# A nanobody against the molybdopterin synthase sulfur carrier subunit

## The starting design and its pose

The starting design was a 121-residue nanobody set against the molybdopterin synthase sulfur carrier subunit from Betaproteobacteria.

Target sequence: MIKVLFFAKLREELRINELDIEYKAEVASIRDLISYLRQEYQQIDNVKNIKAAVNQELVLDWDLSLNDGDEVAFFPPITGG

Starting nanobody: QVQLVESGGGLVQAGDSLRLSCAASGLTFSDYKMGWFRQAPGREREFVASINIYDIALYGTDSVKGRFAISRDNAKNTMYLQMNSLKPEDTAVYYCAAWEAEGGIDDVKYWGQGTQVTVSS

A model of the two together, with the target as the first chain:
Amino acid sequence: MIKVLFFAKLREELRINELDIEYKAEVASIRDLISYLRQEYQQIDNVKNIKAAVNQELVLDWDLSLNDGDEVAFFPPITGG
Amino acid sequence: QVQLVESGGGLVQAGDSLRLSCAASGLTFSDYKMGWFRQAPGREREFVASINIYDIALYGTDSVKGRFAISRDNAKNTMYLQMNSLKPEDTAVYYCAAWEAEGGIDDVKYWGQGTQVTVSS
């Protein structure tokens, strides 16, 4: 399973804190994972410049492989408020 | 004509397991995303689980996390929901659902009639 977390405006848009997704080759990178999620939750497109963290570390290369059991967080860019 | 027919519901004790089945006629499961919703009295219907045409399972709410497993047998045109460690809070009518392969979660195309699951303490 991959655990997916949503924060800030993404969580508000989706009204979901987290999802569990079966680990498969089709969702084995951040890029593939977000493409799958956009098909299920089209409201994700309302938030621009989404950032991702894997196991609480920011990840800039979305083509790197995820591992089964990984926690992936999606969130909008942090603003100074 | 498409029909989805749920079975396997009933009255059970807390801590028991149940397996729900959904049999389809008029559609081929391998062409559709399939899944389950549930509705408890006085509550809105909520997403439980789905399995897409690539067999990727998606599970909703925290309350079912780790206790339920969705699967399907395309040769039998049947989908299952294995429900373990049942709690009184799982008492609801459970609905089988089918979406187009590319459909978003809110765009259910076909609904079953529902099967009642009641969990007594």

Numbering runs sequentially along each chain, without an antibody scheme. All structures and effects described here are a structural model's predictions, plausible but untested by experiment.

The nanobody's CDR2 ran along a target strand, with backbone hydrogen bonds from Y59 to target D20 and from A57 to target E22. Its L58 lay against target L19, I21 and E40, and its I56 against target K24, E26 and Y36. On the target's helix, E40 formed a salt bridge with K33 of CDR1 and a backbone hydrogen bond with I105 of CDR3. Framework K65 paired with target E18, although like charges also sat close: nanobody D62 near E18, and K65 near target K3.

Each design was made from the running best and compared with it.

## CDR2 and the edge of CDR3

Y59L+E102P made the modelled interaction much weaker, leaving no reliable pose. Y59 had rested on target M1, while E102 only grazed target Q39. Losing the aromatic ring or stiffening CDR3 with proline could each have been responsible.

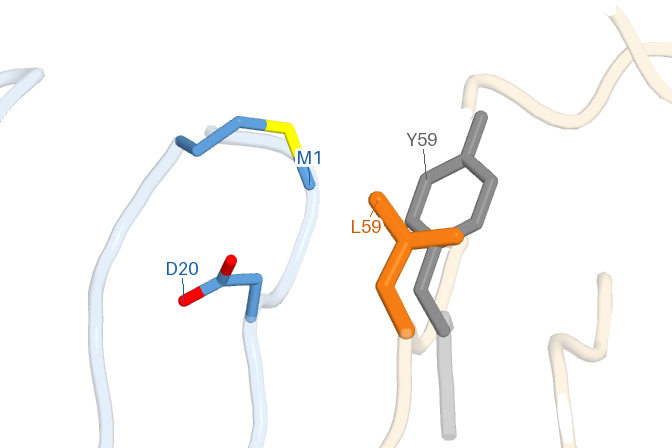
Y59L near target M1 and D20, with the old side chain gray, the new one orange and target residues blue. The close-ups each come from a single predicted structure, whose polar contacts are dashed; a bond that most other predictions lack is treated as absent in the text.

With I56V+E102M, the modelled interaction grew stronger, and this became the running best. The smaller valine still met target K24, E26 and Y36, and methionine brushed Q39 as glutamate had. Nanobody Y54 gained contact with target E26, while A57 lost a hydrogen bond to target E22 but kept its backbone pairing. These shifts did not clearly explain the gain.

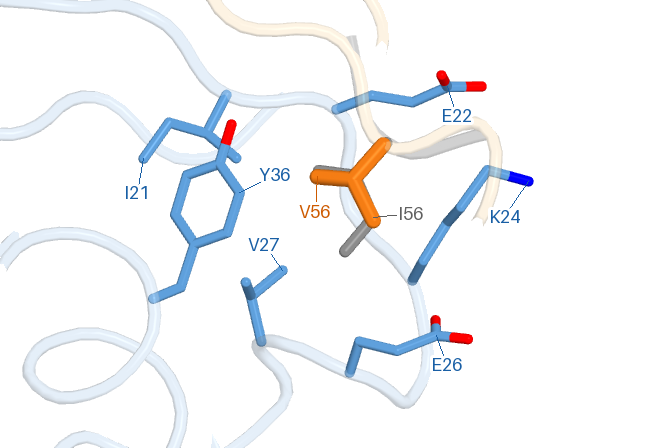
I56V among target I21, E22, K24, E26, V27 and Y36.

A57N+L58M+D106S weakened the modelled interaction. Asparagine added a hydrogen bond to target E22, methionine traded target L19 for Y36, and serine gave up a faint contact with target Q43. Nanobody A101 also gained a hydrogen bond to target Q39. The extra bonds were not enough, perhaps because branched leucine fitted the hydrophobic strand residues better.

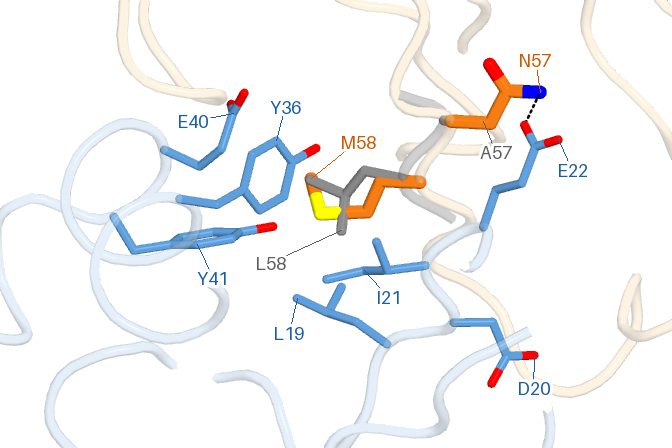
L58M and A57N beside target L19 to E22, Y36, E40 and Y41.

A much weaker modelled interaction followed A57F+G103S, with no dependable pose. A57 had lain against target E22, and G103 had skimmed target Q39 and E40. A phenyl ring may have crowded the paired backbones, though serine's share was unknown.

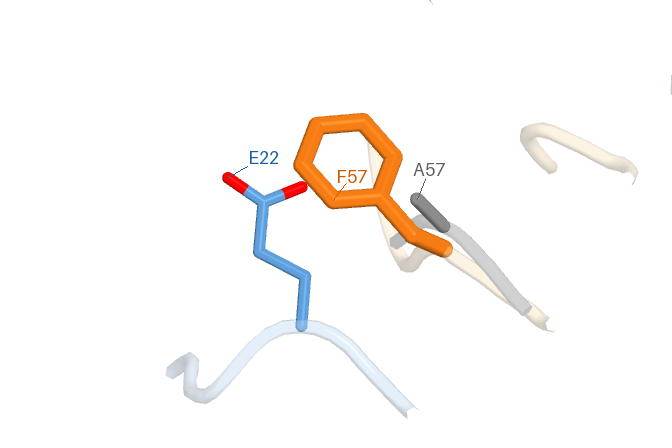
A57F laid onto the earlier design's pose, beside target E22.

Y54K alone strengthened the modelled interaction and was carried forward. Lysine lay against target E26, as tyrosine had. No salt bridge appeared, but a positive charge plausibly suited this acidic neighbour.

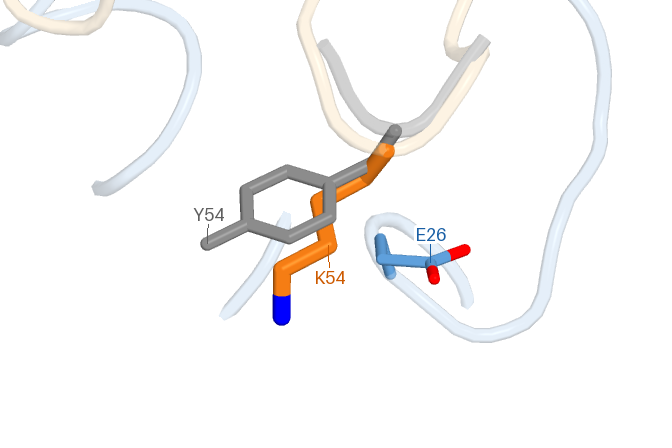
Y54K beside target E26.

After Y59W+M102W, the modelled interaction was far weaker and the nanobody could not be placed with confidence. Y59 had covered target M1 and D20, and M102 had leaned on target Q39. Either bulky indole may have fitted poorly; keeping position 59 aromatic did not rescue this pair.

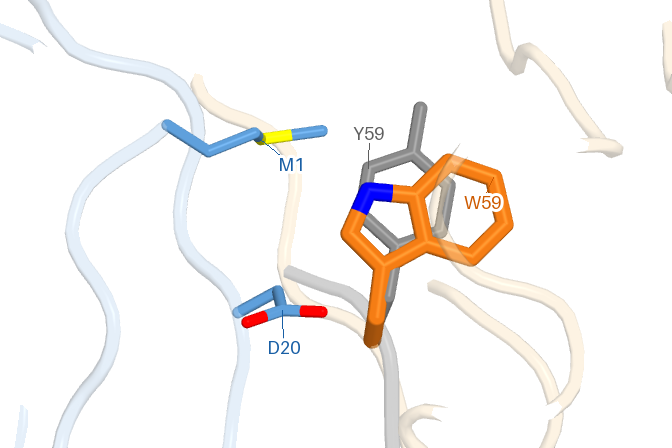
Y59W laid onto the earlier design's pose, near target M1 and D20.

## CDR3 at the end of the helix

G104I weakened the modelled interaction sharply, and the pose became uncertain. Glycine had sat lightly against target Q39, E40 and Q42. Isoleucine branches right beside the backbone, so it may have restricted a loop shape that glycine adopted easily.

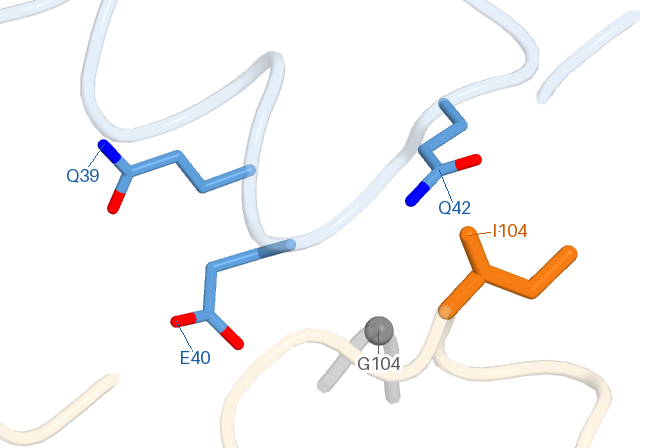
G104I near target Q39, E40 and Q42.

The modelled interaction was much weaker with I105Y, which yielded no trustworthy pose. Isoleucine had bonded to the backbone of target E40 and rested on target Y41. As the only mutation, the long, polar-tipped ring seemed a poor match for a site suited to a compact aliphatic group.

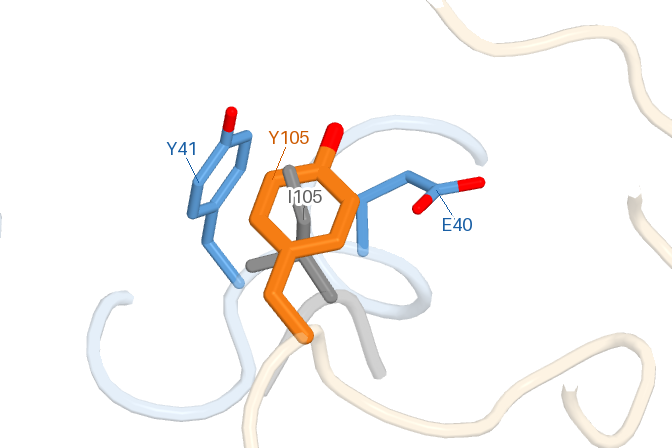
I105Y laid onto the earlier design's pose, beside target E40 and Y41.

## The CDR2 strand and its neighbours

V56Y+A57S+Y59R left the modelled interaction far weaker, without a settled pose. The original residues had spanned target E26 and Y36, E22, and M1 and D20, respectively. Backbone hydrogen bonds need no particular side chain, but larger or more polar ones may have disturbed the packing that aligned them.

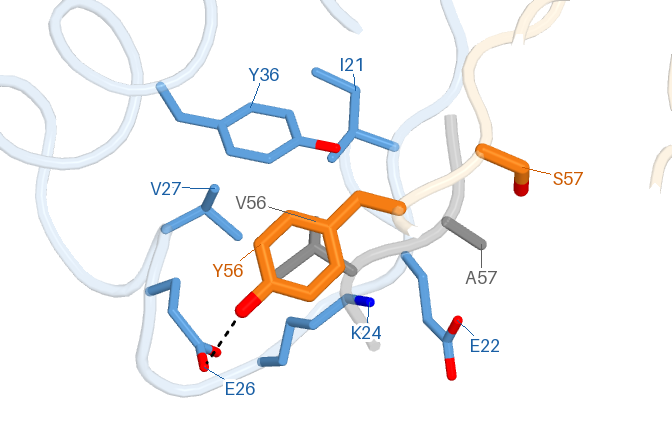
V56Y and A57S near target I21, E22, K24, E26, V27 and Y36.

For A57V+I105A, the modelled interaction weakened greatly and no convincing pose emerged. The pair added bulk beside target E22 and removed it from target Y41. Both positions had made backbone hydrogen bonds, so either anchor could have suffered.

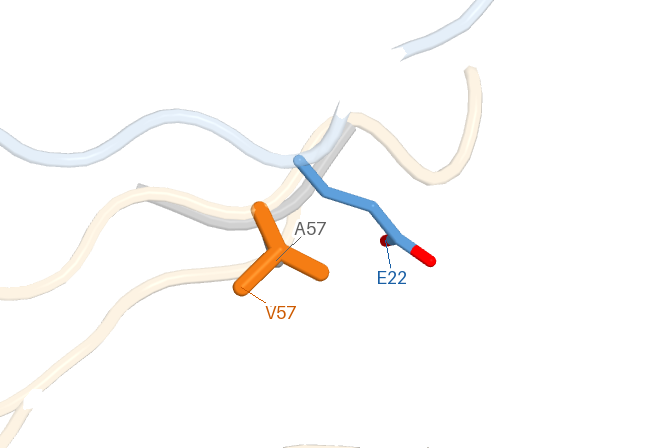
A57V laid onto the earlier design's pose, beside target E22.

K33Y+K54H+L58D produced a far weaker modelled interaction and no credible pose. It removed the lysine bridging to target E40 and the lysine beside target E26, and put a carboxylate where leucine had met target L19, I21 and E40. All three moved the charge in a negative direction near acidic residues, a likely but unseparated cost.

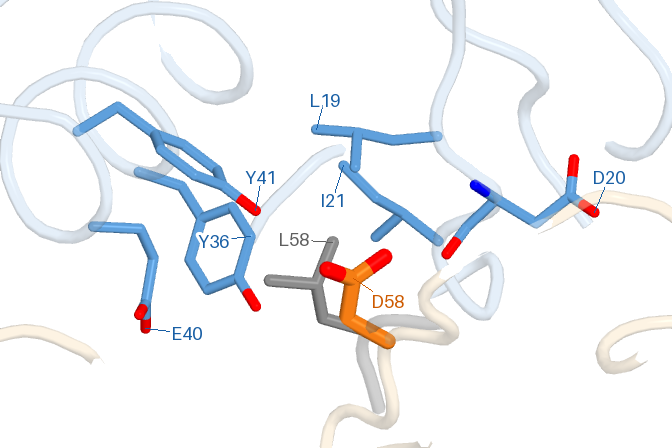
L58D laid onto the earlier design's pose, near target L19 to I21, Y36, E40 and Y41.

## CDR3 around target E40

M102E+G103A+I105V gave a stronger modelled interaction and became the running best. The restored glutamate lay on target Q39 as methionine had, and alanine, like glycine, only skimmed Q39 and E40. Valine kept the backbone bond and the contact with target Y41 while also nestling against E40, and nanobody L58 reached Y41. Closer seating on the helix was a plausible cause, though no single mutation could be credited.

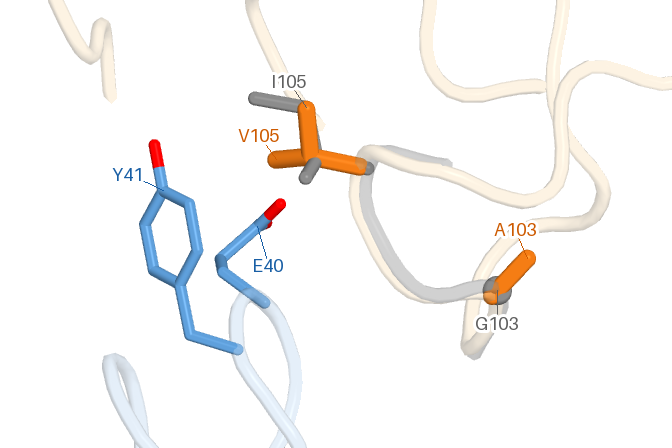
I105V and G103A beside target E40 and Y41.

The modelled interaction became weaker with G104L+V105I. Leucine pressed on target E40 and Q42, but isoleucine lost valine's packing against E40, and nanobody E102 left target Q39. The pose survived a large residue at 104, yet the added bulk may have shifted the loop unfavorably.

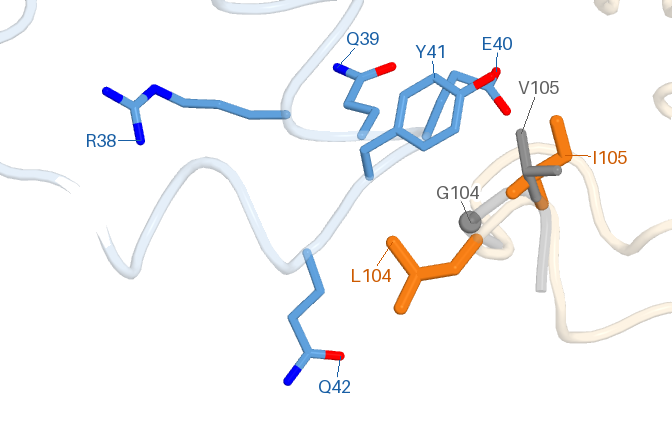
G104L and V105I near target R38 to Q42.

W99R+E102Y+V105I also weakened the modelled interaction. Arginine formed a salt bridge with target E40, where tryptophan had made no lasting contact, and nanobody V56 picked up target K24. However, tyrosine merely brushed target Q39 and Q42, and isoleucine again lacked the packing on E40. Those losses may have outweighed the new bridge.

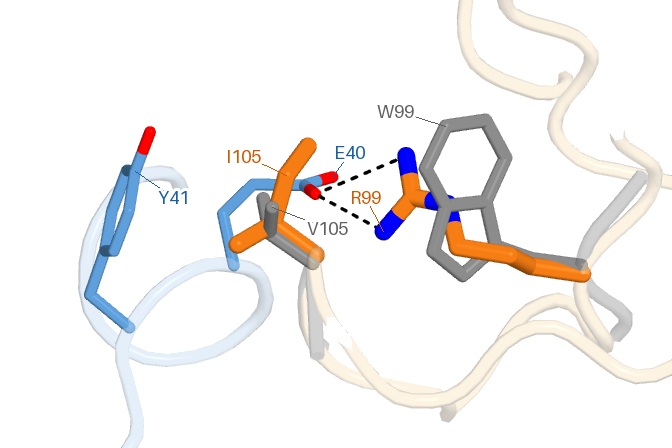
V105I and W99R near target E40 and Y41.

## The two loops across the site

V56L left the modelled interaction essentially unchanged, so valine stayed. Leucine kept target Y36 and exchanged E26 for I21, E22, K24 and V27. Nanobody A57 and E102 gained hydrogen bonds to target E22 and Q39, respectively, while L58 lost target Y41. Broader contact brought no net benefit.

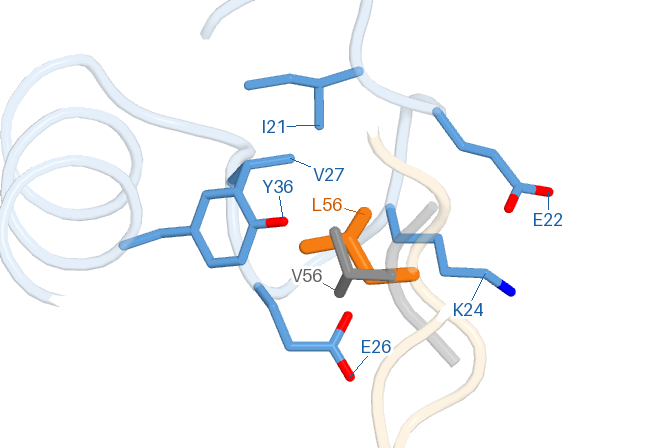
V56L among target I21, E22, K24, E26, V27 and Y36.

With A57N+E102L+V105A, the modelled interaction was much weaker. Asparagine again added a hydrogen bond to target E22, while leucine only grazed target Q39. Alanine kept the backbone bond and touched target Y41 but no longer packed against E40. Looser contact with the helix may have contributed.

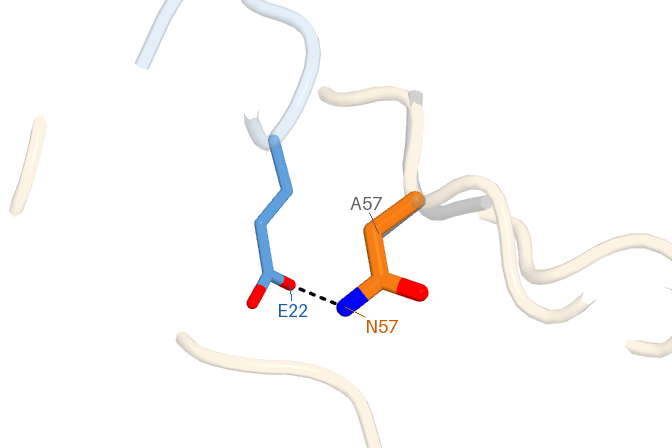
A57N beside target E22.

D55I+G104A+V105A greatly weakened the modelled interaction, and no pose was well supported. D55 had been marginally in touch with target E22 and K24, and G104 with the helix end. Shrinking V105 on target E40 and Y41 may have mattered, as may altered loop shapes.

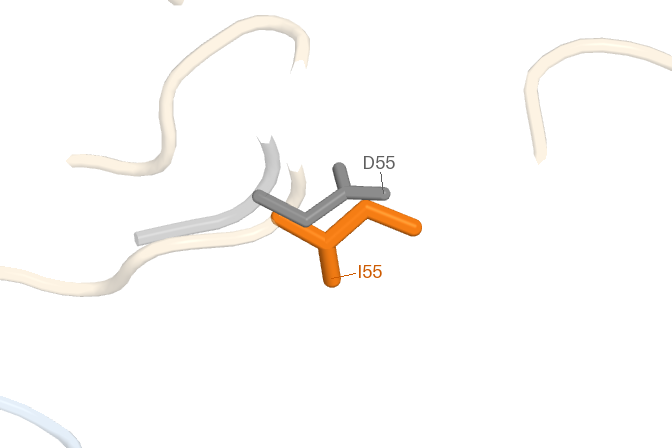
D55I laid onto the earlier design's pose, with no target residue close enough to draw.

D55G+W99R made the modelled interaction stronger and was kept. Glycine stayed at the fringe of target E22 and K24, while arginine again bridged to target E40; nanobody E102 lost its packing on target Q39. Removing a negative charge and adding a positive one probably suited the acidic surface. The earlier, weaker design containing R99 showed that the bridge was no guarantee of a gain.

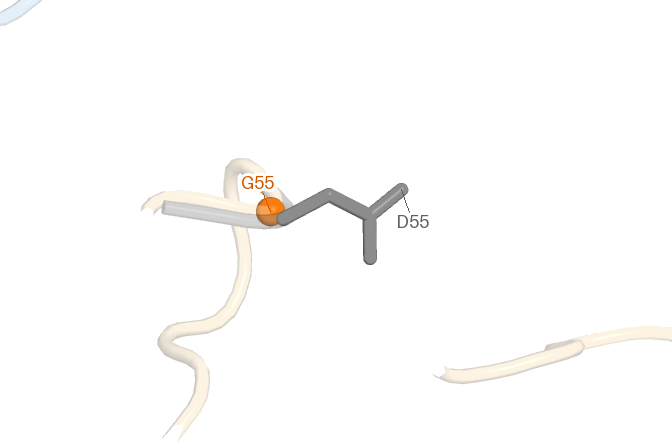
D55G, with no target residue close enough to draw.

## What the target wants

The overall best carried Y54K+D55G+I56V+W99R+G103A+I105V. Its modelled interaction was far stronger than the start's, and its pose was predicted with confidence.

Final nanobody: QVQLVESGGGLVQAGDSLRLSCAASGLTFSDYKMGWFRQAPGREREFVASINIKGVALYGTDSVKGRFAISRDNAKNTMYLQMNSLKPEDTAVYYCAAREAEAGVDDVKYWGQGTQVTVSS

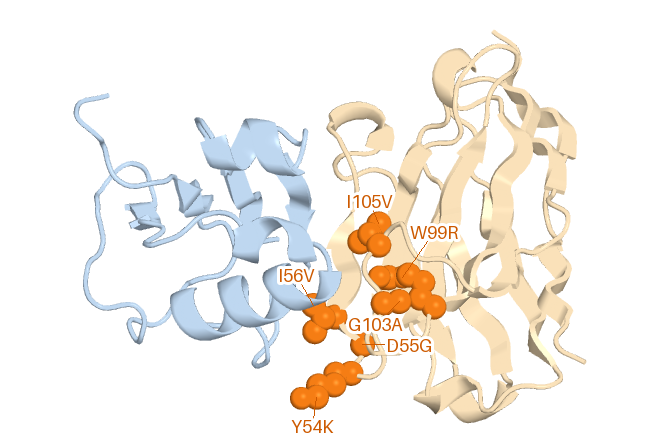
The final complex, with the target pale blue, the nanobody pale orange and side chains that differ from the start as orange spheres.

Along the target's strand, the predictions favored CDR2 backbone pairing with D20 and E22, supported by a small A57, an aliphatic L58 over target L19 and I21, and Y59 over target M1. Every design replacing these nanobody residues did worse, although always with several mutations at once. Valine or leucine served equally at 56, against target Y36.

At the helix, the predictions favored a compact branched residue at 105, with valine packing on target E40 and Y41, and glycine at 104. They also favored positive side chains near the target's glutamates: K54 beside E26, which was tested alone, and K33 and R99 bridging to E40.

The predictions argued against isoleucine at 104 and tyrosine at 105 most directly. Less certainly, they disfavored alanine at 105, anything larger than alanine at 57, and an acid at 58. Extra hydrogen bonds or wider contact did not by themselves make the modelled interaction stronger.